Scientist: The binder covers a patch of helices and loops on the FAD assembly factor SdhE from Alphaproteobacteria, where charged side chains lie beside hydrophobic ones. The target sequence is: MTGNNPQVETEEPIENWRKRLTFRAWHRGTREMDLLMGSFAEKYIGGFDRTDLAFFEEILMNNDPDVYDWISGRKEPSAEISSKVLDLLLAHRFVEGGK

The starting nanobody, numbered sequentially along its chain, is: QVQLVESGGGSVQAGGSLRLSCAASGNIRSFHAVGWFRQAPGKEREGVAALFLLLLLTYYADSVKGRFTVSLDNAKNTVYLQMNSLKPEDTALYYCAATDELIDADEIREEDYDYWGQGTQVTVSA

The two are predicted to dock like this:
Amino acid sequence: MTGNNPQVETEEPIENWRKRLTFRAWHRGTREMDLLMGSFAEKYIGGFDRTDLAFFEEILMNNDPDVYDWISGRKEPSAEISSKVLDLLLAHRFVEGGK
Amino acid sequence: QVQLVESGGGSVQAGGSLRLSCAASGNIRSFHAVGWFRQAPGKEREGVAALFLLLLLTYYADSVKGRFTVSLDNAKNTVYLQMNSLKPEDTALYYCAATDELIDADEIREEDYDYWGQGTQVTVSA
């Protein structure tokens, strides 16, 4: 059971899925990754369809050092992880704290 | 083989200011964080301040908050530590350190940093 209605096959209601991924985005374990991933989710996740959510969930399953390397440009993501959601993430800027 | 070189140390009266520089031989943006540490005679080395380069966040030890500021000059490939309202307790050998591993921006732990400068002396007289 992945949704509120047990008669729905195995699919979670989309809003529950959005909430779950938003929580994971905010709880990466380092302040910078929390802020970057969480703010990305807050900006985009309401417009994600189920295909987009699946792409985002896959990104969130990667270790933060790998995701950091993609965002920073230190490494190129593999074709396997590439998606329109990853493209949005790599373009996302949370630069509010210029020091 | 990035090397870090500190400069700007010296002697100053209490209440004075100094600016330390940490120059990197390679691209400083290749690091995740640049930190400043200090070691007073007979004491353990302690974290002072850090700049986290993904989002340009900063962290400061409680003993220096409001007095010290860390900043980056990309064009000069240099991180600065501006030290104001200096106290005799700030007397120490100051080290610049860096890591290319993802670490938390809410703390400064010596074991997280792999690249170290030789240190620059700061002496604050009463």

What holds them together?

Colleague: All structures and binding effects here are computed, not measured. CDR1 and CDR2 meet target E32 and Y68, with CDR2 also reaching L35 and F94. CDR3 covers target T30, R31, M33, D64 and P65, and touches Y68 and R74.

Scientist: How does the CDR3 mutant L102H/A105Y fare?

Colleague: It is far inferior to the start by the score, with no reliable pose. Binder L102 packs against target M33, D64, P65 and Y68, while A105 only grazes the target. Polar histidine may suit that pocket poorly, or tyrosine may crowd its edge.

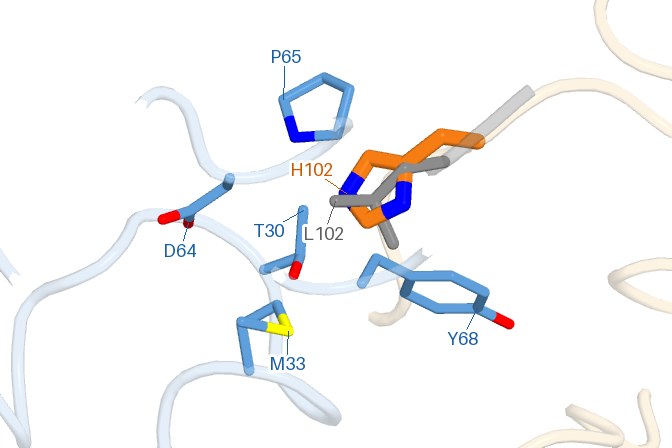
L102H beside target M33, D64, P65 and Y68, with the old side chain gray, the new one orange and target residues blue. Here and below, any dashes link polar atoms that lie close in one sampled model; the text follows the consensus of the predictions, so the two can differ.

Scientist: And F52L/D100N, in CDR2 and CDR3?

Colleague: The modelled interface deteriorates. Leucine still packs on target E32, and asparagine keeps the backbone hydrogen bond to target R74. Elsewhere, binder L54 and D104 lose contacts. Removing a negative charge near arginine may contribute.

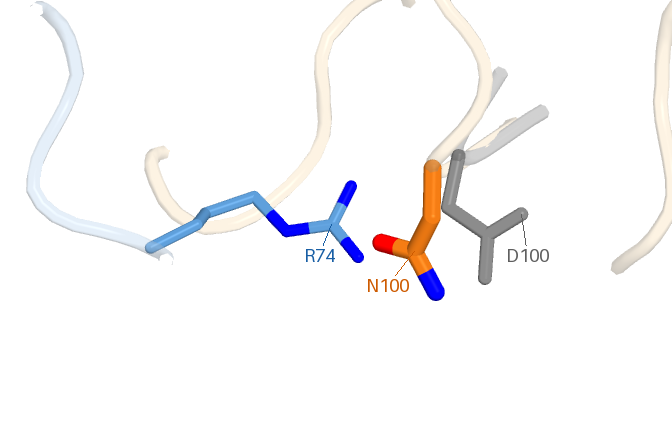
D100N with target R74.

Scientist: What about L54Y/L57I in CDR2?

Colleague: That is inferior to the start by the score. Tyrosine reaches target L36, I71 and S72 but leaves E32, and isoleucine keeps only target R31, losing E32 and L35. Binder H32 also lets go of target E32, so reduced contact there may be the cost.

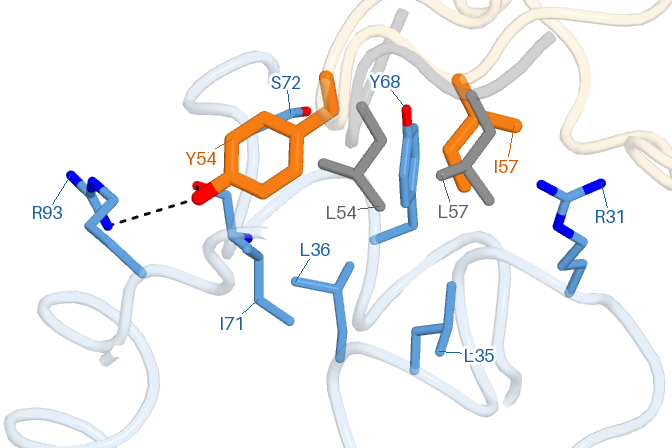
L54Y/L57I among target R31, L35, L36, Y68, I71 and S72.

Scientist: What does H32V/L55T do, in CDR1 and CDR2?

Colleague: The modelled interface improves, making this the current lead. Valine keeps the packing on target Y68 but loses histidine's hydrogen bond to E32. Threonine adds its own bond to that glutamate and packs on target L36 instead of L35 and F94. Its hydroxyl plausibly suits the carboxylate, though either mutation could carry the gain.

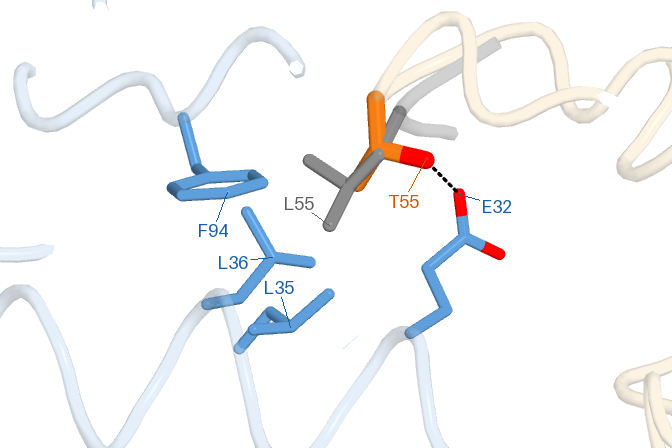
L55T with target E32, L35, L36 and F94.

Scientist: Building on that, F31Y/L54E?

Colleague: By the score it is far inferior, and no dependable pose emerges. Binder F31 in CDR1 hardly touches the target, whereas L54 now lies against target L36, Y68, I71 and S72. Burying a charge there is probably costly.

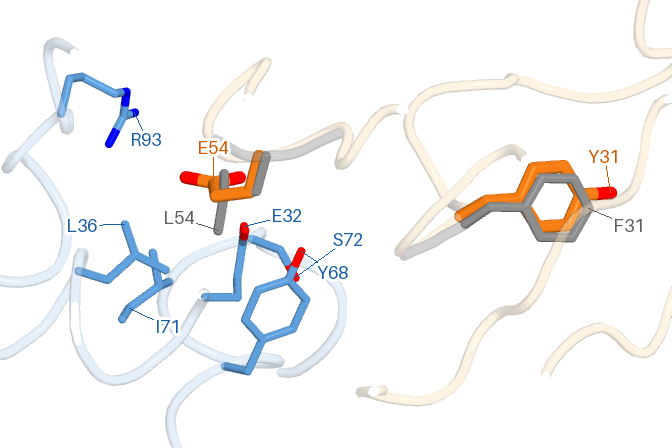
F31Y/L54E with target L36, Y68, I71 and S72.

Scientist: And L56S/L102F, in CDR2 and CDR3?

Colleague: This mutant is superior by the score and becomes the current lead. Position 56 stays peripheral, where serine should tolerate water better than leucine. Phenylalanine keeps leucine's partners, target M33, D64, P65 and Y68, perhaps filling the pocket more fully. Binder V32, L54 and L57 also gain packing on target R74, R93 and R31, respectively.

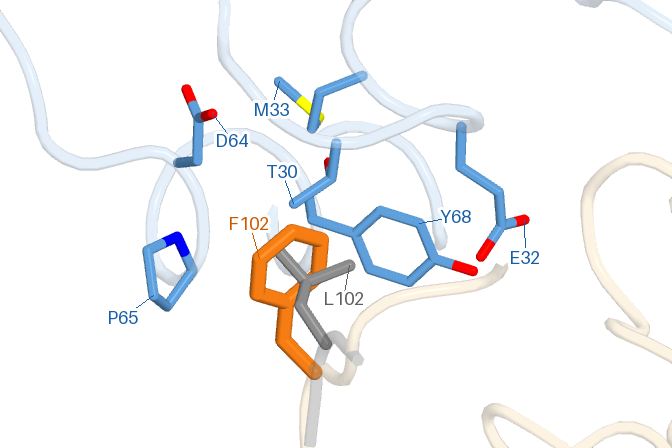
L102F with target M33, D64, P65 and Y68.

Scientist: How about T55M/T58Y in CDR2?

Colleague: The modelled interface deteriorates sharply. Methionine adds packing on target L35, but keeps only a backbone bond to E32 and loses the backbone pairing that T55 now has with target E96. Tyrosine preserves the backbone bond to target R31, so I suspect the lost threonine.

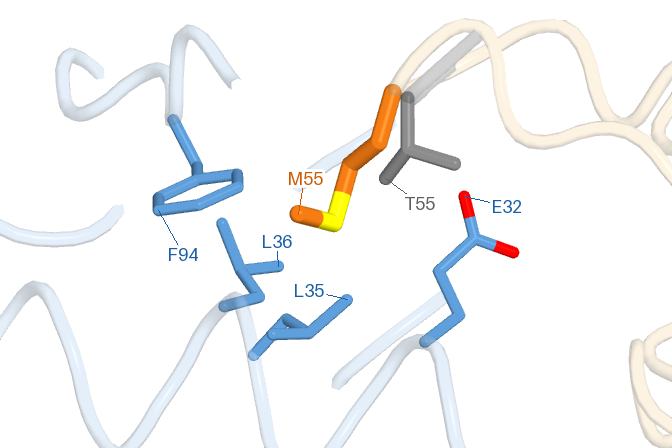
T55M with target E32, L35, L36 and F94.

Scientist: What happens with F52M/L57K?

Colleague: It is far inferior by the score, with no trustworthy placement. In the current lead, binder F52 rests on target E32, and L57 on R31, E32, L35 and E96. Despite the glutamates, lysine may be unwelcome beside an arginine and a leucine.

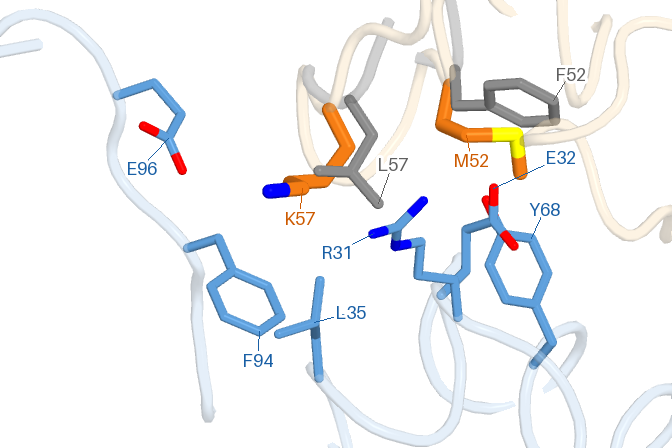
F52M/L57K with target R31, E32, L35 and E96.

Scientist: And T55E/S56T?

Colleague: Again the modelled interface deteriorates greatly, and the pose is uncertain. Binder S56 only brushes the target, but replacing T55 puts a negative charge near target E32 and E96, which would probably repel it.

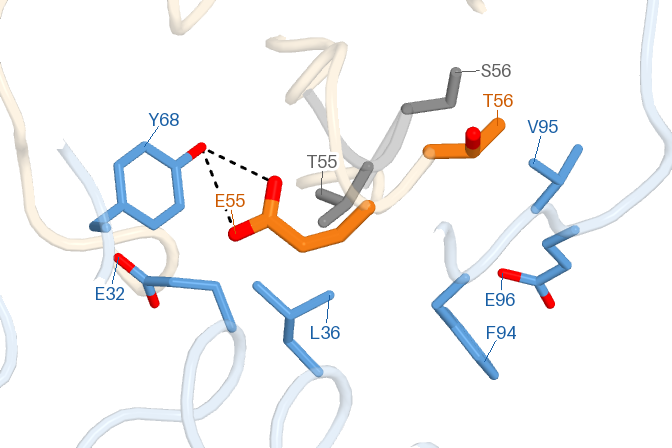
T55E/S56T with target E32, L36, F94, V95 and E96.

Scientist: What of L57N/F102E?

Colleague: The score marks it far inferior, and no convincing pose forms. Both positions give up hydrophobic side chains, one against target L35 and the other against M33, P65 and Y68. Glutamate might also be repelled by target D64.

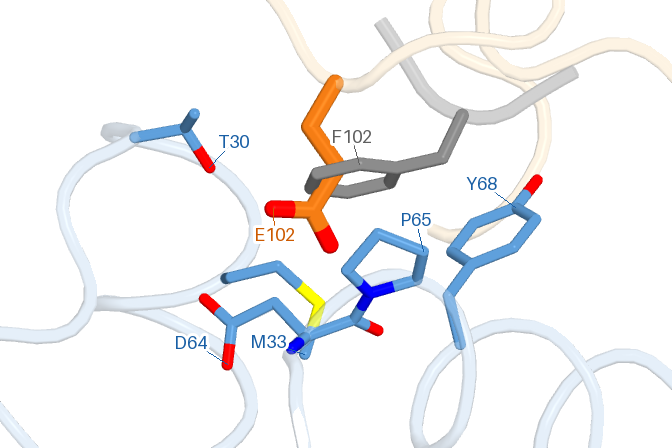
F102E with target M33, D64, P65 and Y68.

Scientist: How does L57F/D106E compare?

Colleague: The modelled interface deteriorates heavily. Phenylalanine keeps leucine's contacts and adds target F94, but binder L54 loses target L36. In CDR3, D106 packs on target R31, while the longer glutamate finds no stable partner. Keeping the charge may not be enough.

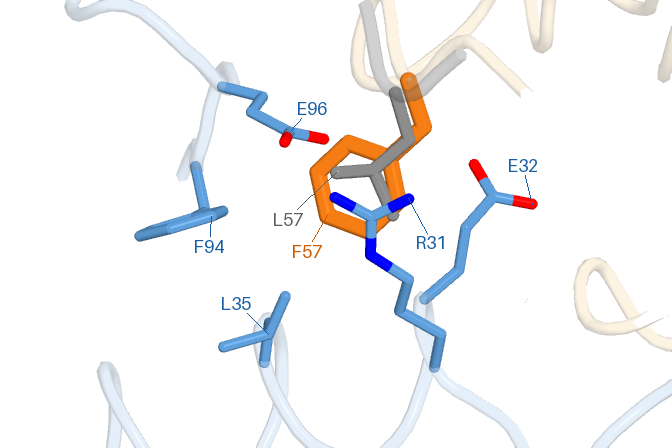
L57F with target R31, E32, L35, F94 and E96.

Scientist: And L57T/F102L?

Colleague: It is far inferior to the current lead by the score. The shorter threonine touches target L35 and F94 but loses R31, E32 and E96. Leucine keeps phenylalanine's partners, perhaps less snugly. Binder V32 also leaves target R74, and binder T55 loses its backbone pairing with target E96.

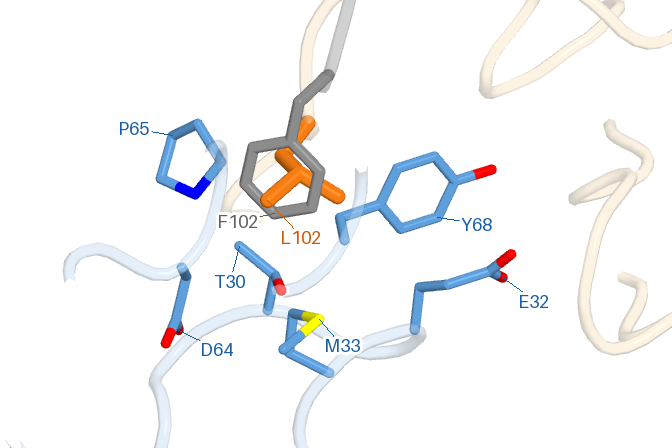
F102L with target M33, D64, P65 and Y68.

Scientist: Suppose the pair is L54V/F102L?

Colleague: A large deterioration of the modelled interface follows. Valine keeps target L36, Y68 and S72 but loses R93. The same contacts of binder V32 and T55 vanish again, suggesting that F102 helps seat the other loops, although F102L never appears alone.

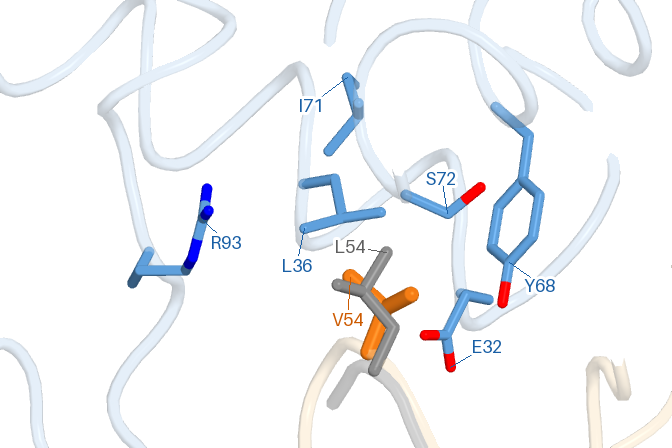
L54V with target L36, Y68, S72 and R93.

Scientist: What about F52H/A105W?

Colleague: That is far inferior by the score and cannot be placed reliably. Binder F52 packs on target E32, which A105 only skims. As with A105Y, a large ring may not fit, though the more polar histidine could also be responsible.

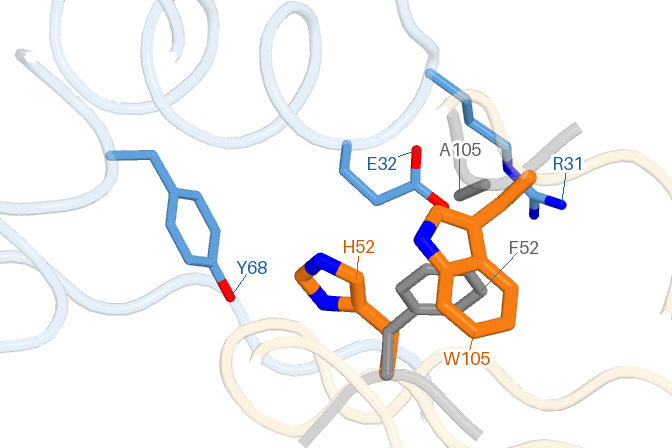
F52H/A105W with target R31, E32 and Y68.

Scientist: And S30A/D106I, in CDR1 and CDR3?

Colleague: The modelled interface deteriorates markedly. Alanine retains the backbone bond to target R74, but isoleucine loses target R31, and binder F102 loses target D64. Removing the acid beside that arginine seems the likelier cause.

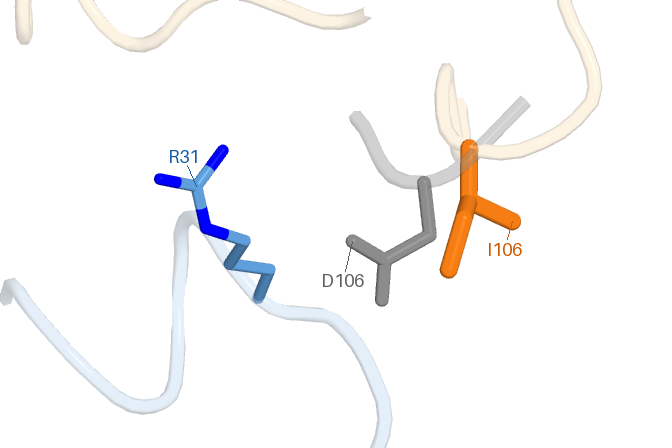
D106I with target R31.

Scientist: How does L54W/D106E do?

Colleague: By the score, it is far inferior. Tryptophan gains target I71 but loses Y68, and glutamate again fails to hold target R31. Binder T55 loses its bonds to target E32 and E96, while binder Y59 picks up E32. The bulky ring may be displacing CDR2.

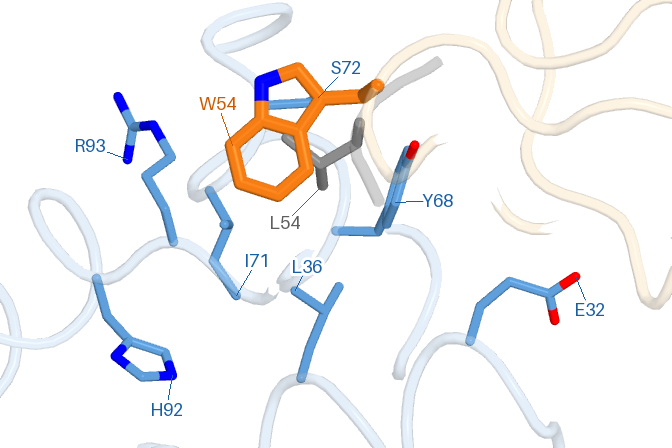
L54W with target L36, Y68, I71, S72 and R93.

Scientist: And F52L/A105S?

Colleague: The modelled interface improves, so this becomes the current lead. Leucine still packs on target E32, and serine grazes T30 instead of E32. Binder F31 gains a backbone bond to target R74 as D100 loses one, and binder L54 loses target L36 and R93. These contacts do not clearly explain the gain. F52L is also in an inferior mutant, so its partner mutation or background probably matters.

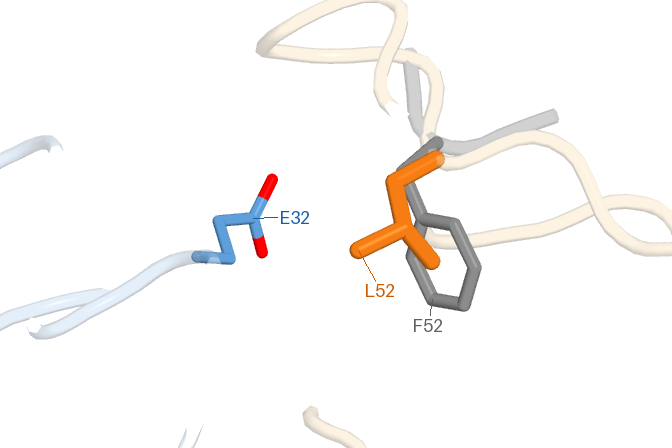
F52L with target E32.

Scientist: Which design is best overall?

Colleague: That one, combining H32V/L55T, L56S/L102F and F52L/A105S. It is far superior to the start by the score, with a confidently predicted interface. Its sequence is: QVQLVESGGGSVQAGGSLRLSCAASGNIRSFVAVGWFRQAPGKEREGVAALLLLTSLTYYADSVKGRFTVSLDNAKNTVYLQMNSLKPEDTALYYCAATDEFIDSDEIREEDYDYWGQGTQVTVSA

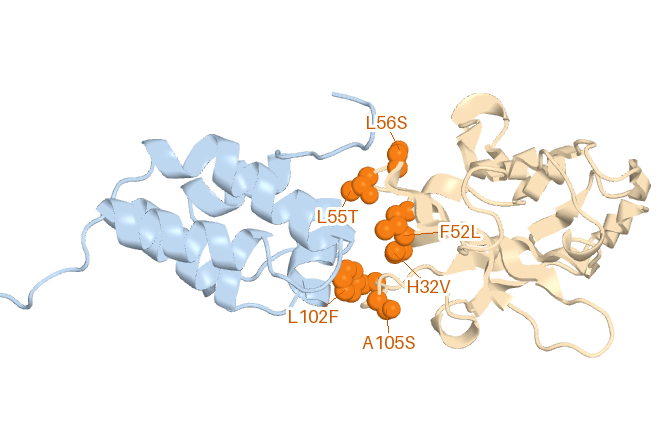
The final complex, with the target pale blue, the binder pale orange and side chains that differ from the start as orange spheres.

Scientist: So what does this target want from a binder?

Colleague: With mutations always paired, individual preferences are inferences. The predictions favor phenylalanine at binder 102, against target M33, D64, P65 and Y68, and a small hydroxyl side chain, threonine, at binder 55, bonding to target E32 while its backbone pairs with E96. They favor leucines at binder 54 and 57, against target Y68 and L35 respectively, and a short acid, aspartate, at binder 106 beside target R31.

Around these, valine suits binder 32, leucine or phenylalanine suits 52, and serine suits the peripheral 56 and 105. The backbone of binder 30 and 31 holds target R74, and that of binder 58 holds target R31. The predictions argue against charges at binder 54, 55, 57 and 102, large rings at 54 and 105, shorter side chains at 54 and 57, and replacing D106, even with glutamate.